# Minibinder variants against a rhodanese domain-containing protein

The target is a rhodanese domain-containing protein.

Target sequence: MQYTDKFQSMCDEARQRVDSVEASEVDSRIKEGAVALDIRDPDEHQAGHIPGSRNLSRGKLEMLIEGMIPDLSTEILCYCNANNRGTLSAASLRAMGYENAYFIAGGLNAYRKLSG

Starting binder sequence: SEIERLIAGASSPEARAVLLEMRRFLRFYREAVAEARRRGVSREEFKRILRELKVPLSRVYDILAEILTPEEYKRAVKILREVNREIKRLERQ

Computed backbone of the complex, before any changes:
């Protein structure tokens, strides 16, 4: 898959500032209190998502996240279908003070590979 | 090695291709770290190199997740997990 130069540069820079969580760890982290956050659109979420995840689309993320998850210490696992939008979202949340924001490596695609 | 066993047993030509890309990344990663150590780069430069290595690591995850069977993916990511953990550990030092 090929992205535009500017978009890919933004994702590459964001990747250097945030860490990932393995897709295999997601279910256990949710049980321990992490919020899996689907940053795709509501239609995509309704069509299929990581069980137990909440939805807040990328376009509304910064505007609404504090009302949704007011505790800045909450572990948040951002995801989209793959890495890029999840990475950008985690970087944005960390810039807002969510120090335990991560992205799910390989996104929903990776999660589905592991869950069958 | 585990990566060579994965390549040898690849489920398809596409799976073989992405596993070869993963092997290229693993070699690139090890050479980059070894070169940095041999040159005695500063602490800050070493951390920058490690941060930059996260980029191709992330791209390899995407390619593998798209193409590999579940069984292949589980084995491949065990290898990448160790790399990711090593990068995180070294960045904190």

All structures and changes in binding described here come from computation, and none has been measured.

## Trial 1: E66D

Binding is evaluated for E66D, which is predicted to hurt it. In the starting design, the first baseline, Glu66 on binder helix 3 only grazes target Lys113. Aspartate keeps the charge on a shorter side chain, yet the variant cannot be placed reliably on the target. So faint a contact does not explain the loss, and Glu66 stays.

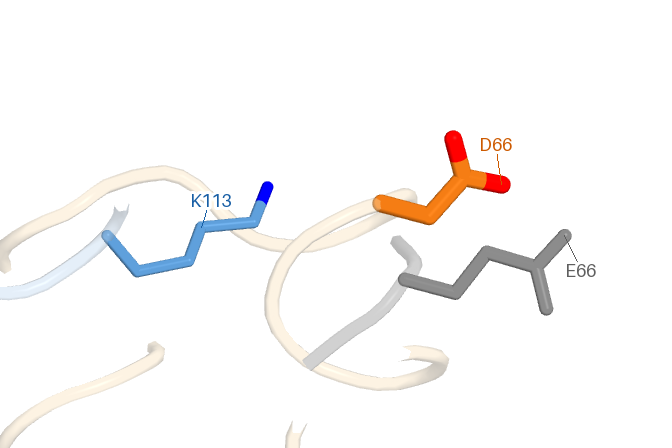
E66D overlaid on the baseline pose near target Lys113, with the old side chain in gray, the new one in orange and the target residue in blue. Each close-up shows one of several predicted models, with close polar atoms joined by dashes; only those that persist from model to model count as bonds in the text.

## Trial 2: V55K

Taken on its own, V55K appears to disfavor binding in the model. Val55 on helix 3 rests against target Asp12 and Gln16. Lysine could in principle pair with that aspartate, but no dependable binding mode emerges. The site may need compact packing more than another charge, so valine is kept.

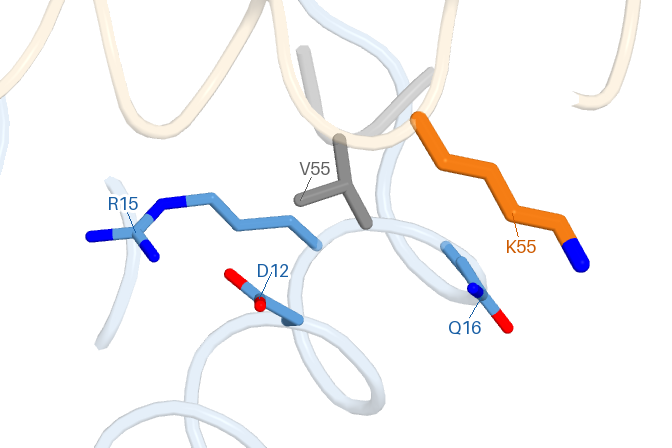
V55K with target Asp12, Arg15 and Gln16.

## Trial 3: A65K

Once A65K is in the sequence, affinity is expected to be lower. Ala65 on helix 3 lies against target Ala110, and with lysine the binder's placement becomes uncertain. Two facing alanines let helices approach closely, probably leaving too little room for a long, charged side chain. The baseline is unchanged.

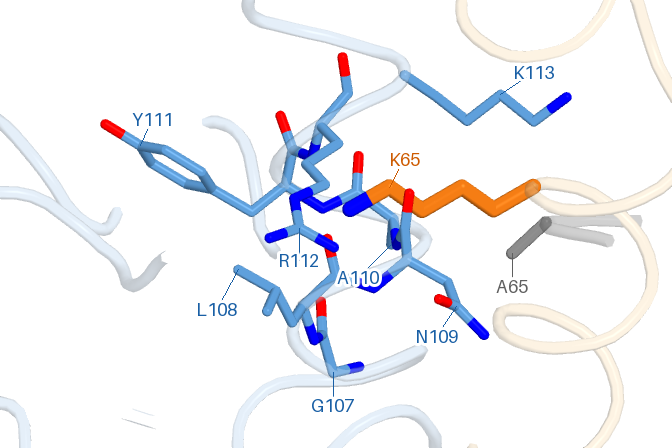
A65K overlaid on the baseline pose, beside target residues Gly107 through Lys113.

## Trial 4: L68D

The model says L68D weakens the interface. Leu68, in the loop between binder helices 3 and 4, hydrogen-bonds to target Lys113 through its backbone. Aspartate offers the same backbone atoms, yet the variant has no well-defined docking. The leucine side chain may help hold the loop in shape, and it is retained.

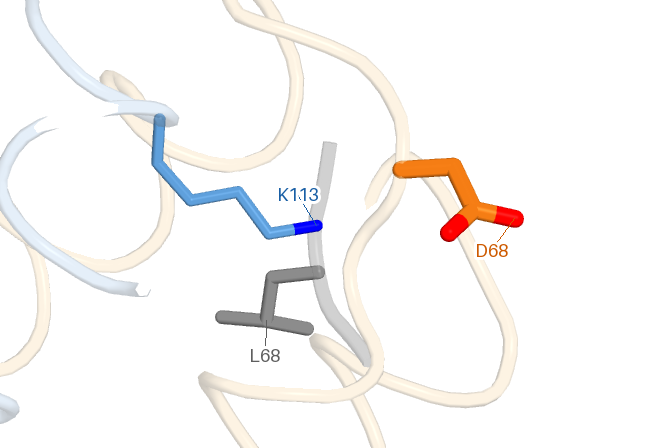
L68D overlaid on the baseline pose, with target Lys113.

## Trial 5: R81A

When evaluated, R81A greatly helps predicted binding. Arg81 on helix 4 lies against target Glu22 and hydrogen-bonds to target Ser24. Alanine keeps the Glu22 contact and gives up the hydrogen bond, while binder Ser58 gains one to target Arg15. Removing the bulky side chain may let the whole binder settle more favorably. R81A enters the baseline.

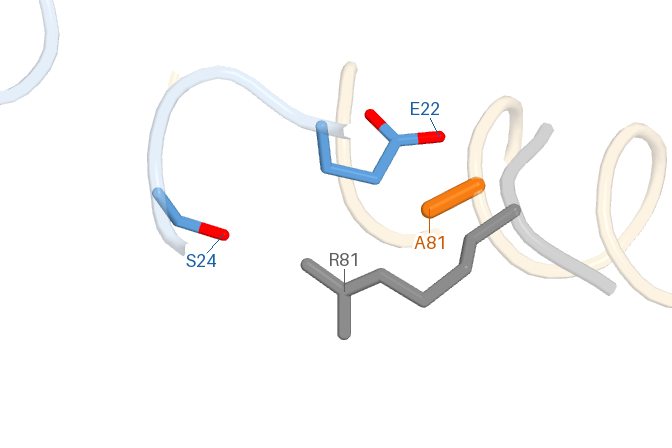
R81A with target Glu22 and Ser24.

## Trial 6: P70S

By itself, P70S appears to disfavor modelled binding. Pro70, at the start of helix 4, sits against target Lys113. Serine instead hydrogen-bonds to that lysine's backbone, and binder Ala65 loses its contact with target Ala110. The new bond apparently does not repay the lost packing and rigidity, so proline stays.

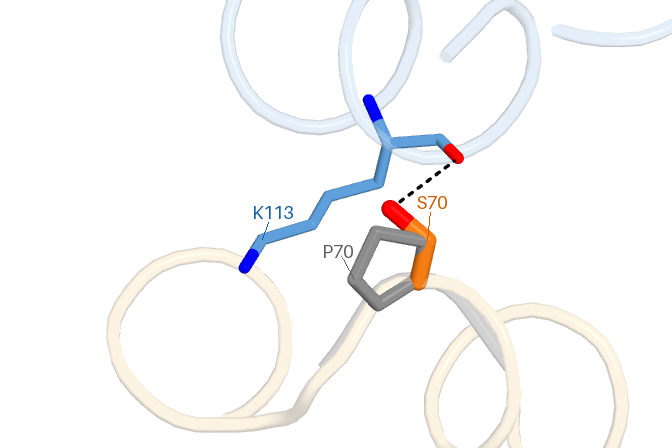
P70S with target Lys113.

## Trial 7: K54R

With K54R in place, affinity is predicted to be much lower. Lys54 on helix 3 forms a salt bridge with target Asp19 and lies against target Arg15 despite their like charges. Arginine keeps the bridge and adds hydrogen bonds to the backbone of target Gln16 and Val18, but no longer rests on Arg15. These contacts do not readily explain so large a drop, though the broader guanidinium group may fit poorly. Lys54 remains.

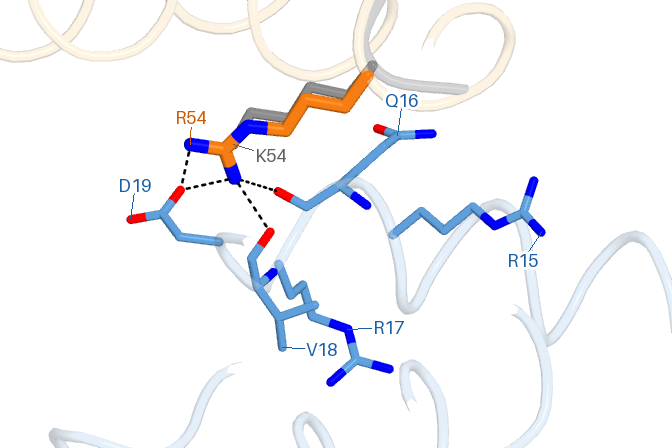
K54R with target residues Arg15 through Asp19.

## Trial 8: L57V

According to the model, L57V greatly weakens the interface. Leu57 on helix 3 only brushes target Arg15, yet the valine variant cannot be docked with any certainty. The cause may be indirect: valine is shorter, branches close to the backbone and suits helices less, so it could disturb the binder's own packing. The mutation is dropped.

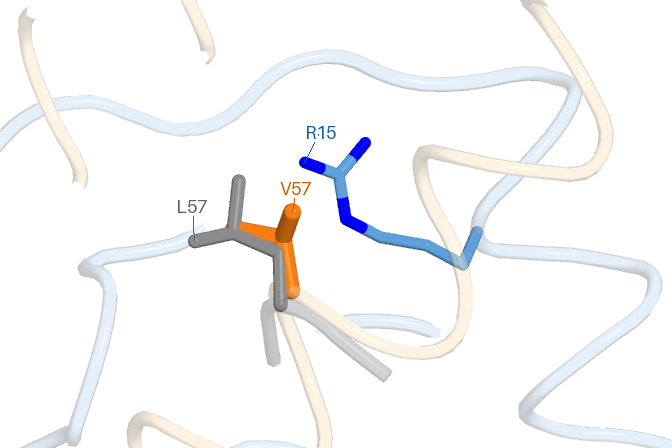
L57V with target Arg15.

## Trial 9: D62Q

Evaluated next, D62Q neither helps nor hurts predicted binding appreciably. Asp62 on helix 3 touches target Ala82 and Asn83, hydrogen-bonding to both the backbone and side chain of the latter. Glutamine keeps only the Ala82 contact, and the salt bridge from binder Arg59 to target Asp12 also disappears. These polar bonds may bring little net benefit over bonds to water. The baseline keeps Asp62.

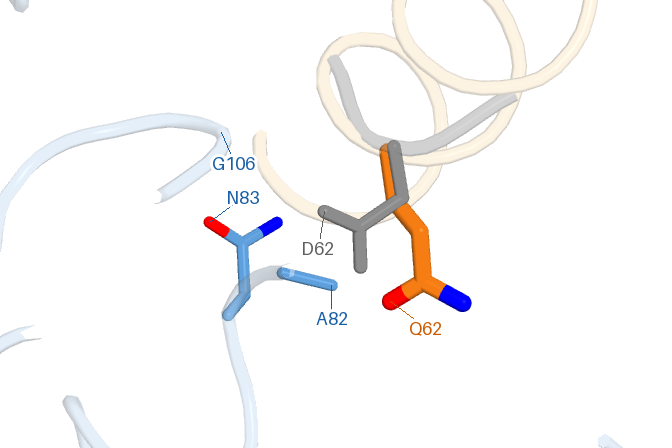
D62Q with target Ala82, Asn83 and Gly106.

## Trial 10: A65G

On its own, A65G appears to work against computed binding. In this baseline, Ala65 on helix 3 nestles against target Asn109 and Ala110, whereas glycine merely skims target Lys113. Binder Val55 gains contact with target Gln16, but binder Tyr61 stops packing against target Glu22. Together with A65K, this suggests a space that suits a methyl group, and glycine may also loosen the helix. Alanine stays.

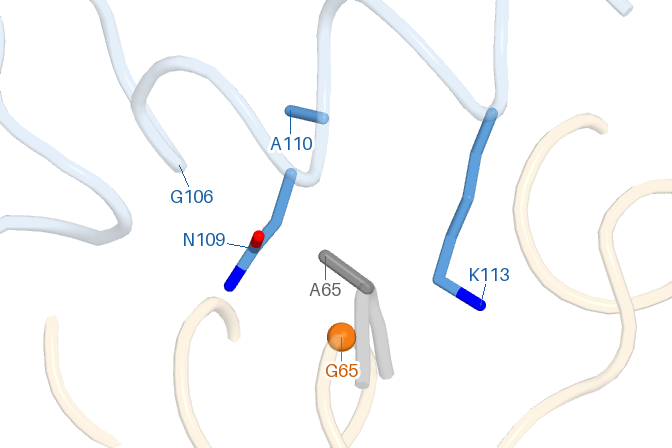
A65G with target Gly106, Asn109, Ala110 and Lys113.

## Trial 11: Y73V

Once Y73V is introduced, expected affinity falls sharply. Tyr73 on helix 4 spreads across target Ala110, Lys113 and Leu114, and with valine the model finds no convincing arrangement of the complex. A small side chain probably cannot span this largely nonpolar patch as the aromatic ring does. Tyr73 is kept.

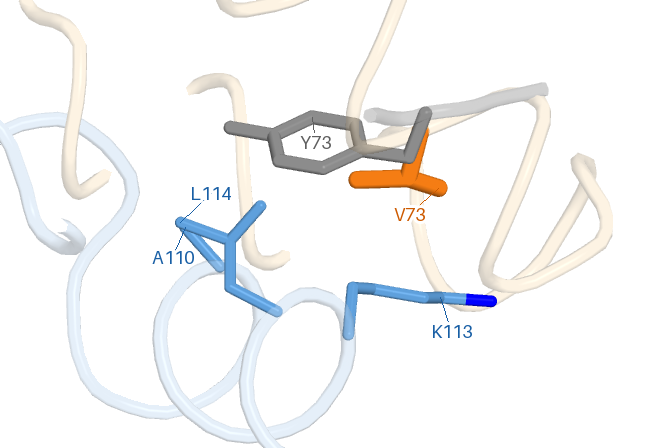
Y73V overlaid on the baseline pose, with target Ala110, Lys113 and Leu114.

## Trial 12: E52R

The model says E52R strengthens the interface. Both glutamate and arginine at this helix 3 position make only glancing contact with target Gln16, so direct contacts do not explain the gain. Reversing the charge might improve longer-range attraction to a target surface that carries Asp12 and Asp19. E52R joins R81A in the baseline.

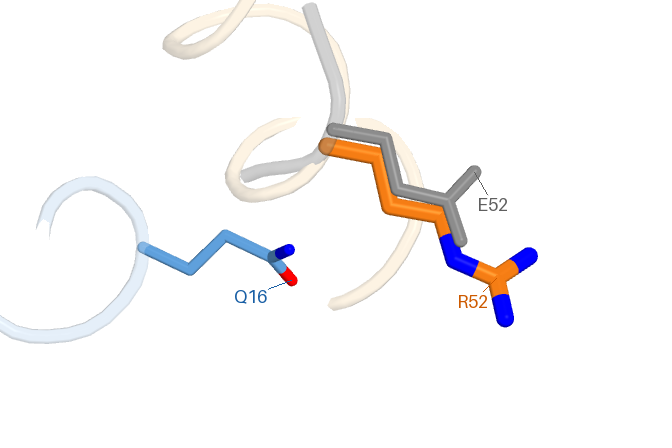
E52R with target Gln16.

## Trial 13: A81R

Binding is evaluated for the reversion A81R, which is predicted to hurt it severely. Arginine on helix 4 touches target Glu22, as alanine does, but contacts shift around target Arg15. Binder Ser58 loses its hydrogen bond there, binder Lys54 loses its packing and like-charge proximity, and the positive charge of binder Arg59 comes close instead. The Ser58 bond thus appears with R81A and vanishes on reversal, supporting the idea that bulk here changes how the binder sits. Ala81 stays.

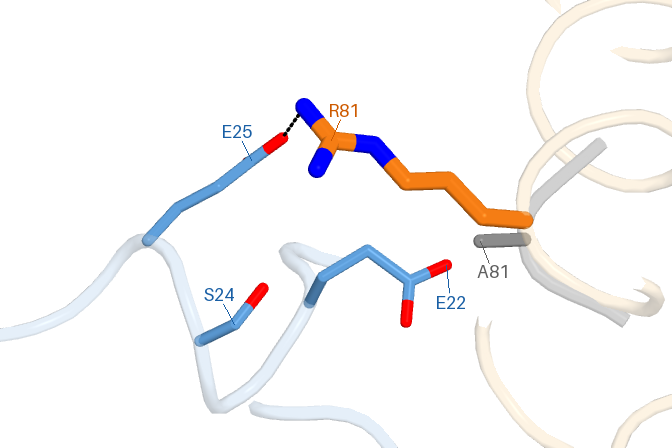
A81R with target Glu22, Ser24 and Glu25.

## Trial 14: D62N

Taken alone, D62N appears roughly neutral for predicted binding. Asparagine on helix 3 preserves aspartate's packing against target Asn83 and the hydrogen bonds to its backbone and side chain, losing the contact with target Ala82. As with D62Q, the negative charge seems dispensable. With no clear gain, Asp62 remains.

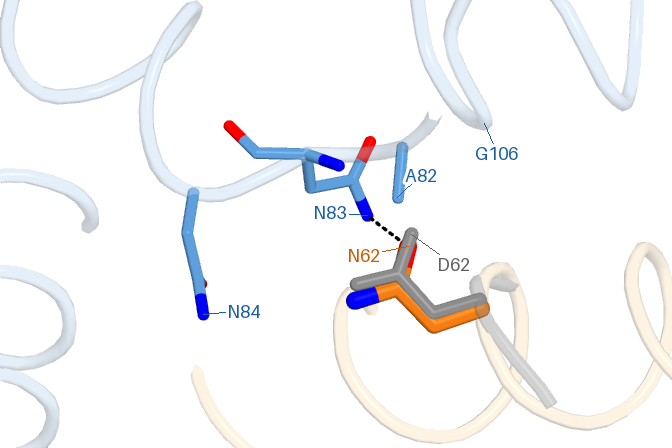
D62N with target Ala82, Asn83, Asn84 and Gly106.

## Trial 15: K88Q

With K88Q in the sequence, affinity is expected to be higher. Like lysine, glutamine at this helix 4 position rests on target Asp19 and hydrogen-bonds to the backbone of target Ser20. Elsewhere, binder Lys54 gains a hydrogen bond to the backbone of target Val18 and binder Val55 meets target Arg15, while binder Asp62 leaves target Ala82. A neutral amide seems sufficient locally, and the gain may come from these adjustments along helix 3. K88Q is carried into the baseline.

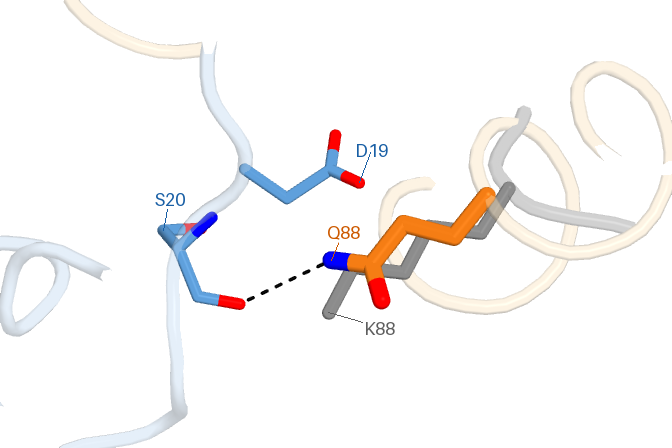
K88Q with target Asp19 and Ser20.

## Trial 16: Y61Q

In the model, Y61Q weakens the interface. Tyr61 on helix 3 hydrogen-bonds to target Glu22 and lies against both it and target Ala105. Glutamine makes only light contact with target Asn83, Ala105, Gly106 and Ala110. Binder Ala65 also loses target Asn109 and Ala110, although binder Arg59 picks up target Gln8. The ring probably supplies bulk and reach that glutamine lacks, and tyrosine is retained.

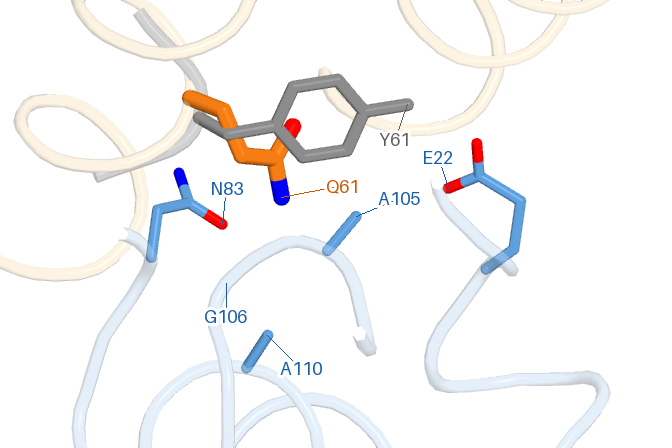
Y61Q with target Glu22, Asn83, Ala105, Gly106 and Ala110.

## Trial 17: K74F

On evaluation, K74F greatly hurts computed binding. Lys74 on helix 4 leans on target Leu114. Phenylalanine might seem a natural partner for leucine, but the variant's position on the target is left unresolved. A flexible chain with a water-facing charge may fit where a rigid ring cannot. The baseline keeps Lys74.

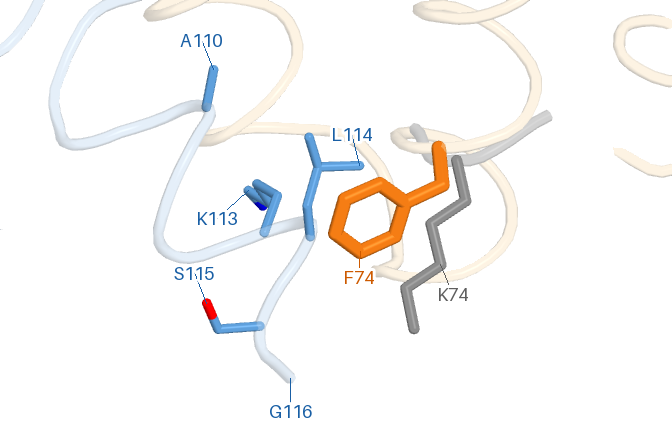
K74F overlaid on the baseline pose, with target Ala110 and Lys113 through Gly116.

## The resulting design: E52R, R81A and K88Q

The best design combines E52R, R81A and K88Q. It is predicted to bind far better than the starting design, and its interface is modelled with confidence.

Final binder sequence: SEIERLIAGASSPEARAVLLEMRRFLRFYREAVAEARRRGVSREEFKRILRRLKVPLSRVYDILAEILTPEEYKRAVKILAEVNREIQRLERQ

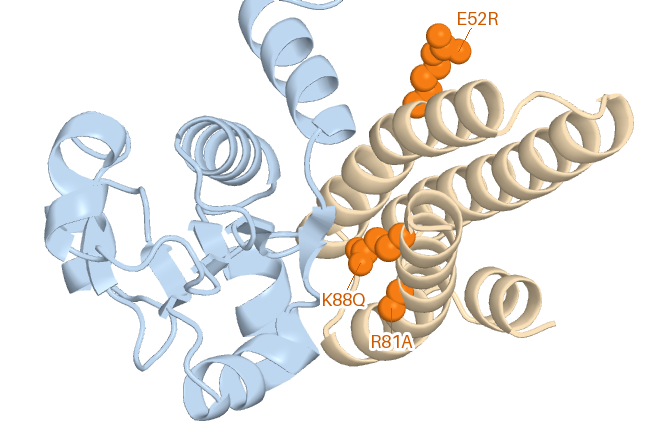
The final complex, with the target in pale blue, the binder in pale orange and the side chains that differ from the start as orange spheres.

## What this target wants from a binder

The predictions favor a close fit along binder helices 3 and 4. Tyrosines suit positions 61 and 73, the first reaching target Glu22 and Ala105 and the second covering target Ala110, Lys113 and Leu114. Alanine is preferred at 65 over both lysine and glycine, and strongly preferred over arginine at 81. Compact Val55, rigid Pro70 and flexible Lys74 add packing, while Leu57, Glu66 and Leu68 are worth keeping despite little side-chain contact with the target.

Around target Asp19 and Ser20, the predictions favor lysine at binder position 54 for the salt bridge and neutral glutamine at 88. Arginine does better than glutamate at 52, and position 62 accepts aspartate, asparagine or glutamine about equally.

The predictions argue against long, charged side chains at 55, 65 and 81, smaller replacements for either tyrosine, and phenylalanine at 74. They also caution against judging a mutation by its new hydrogen bonds, since K54R and P70S both gain such bonds and still lower modelled binding.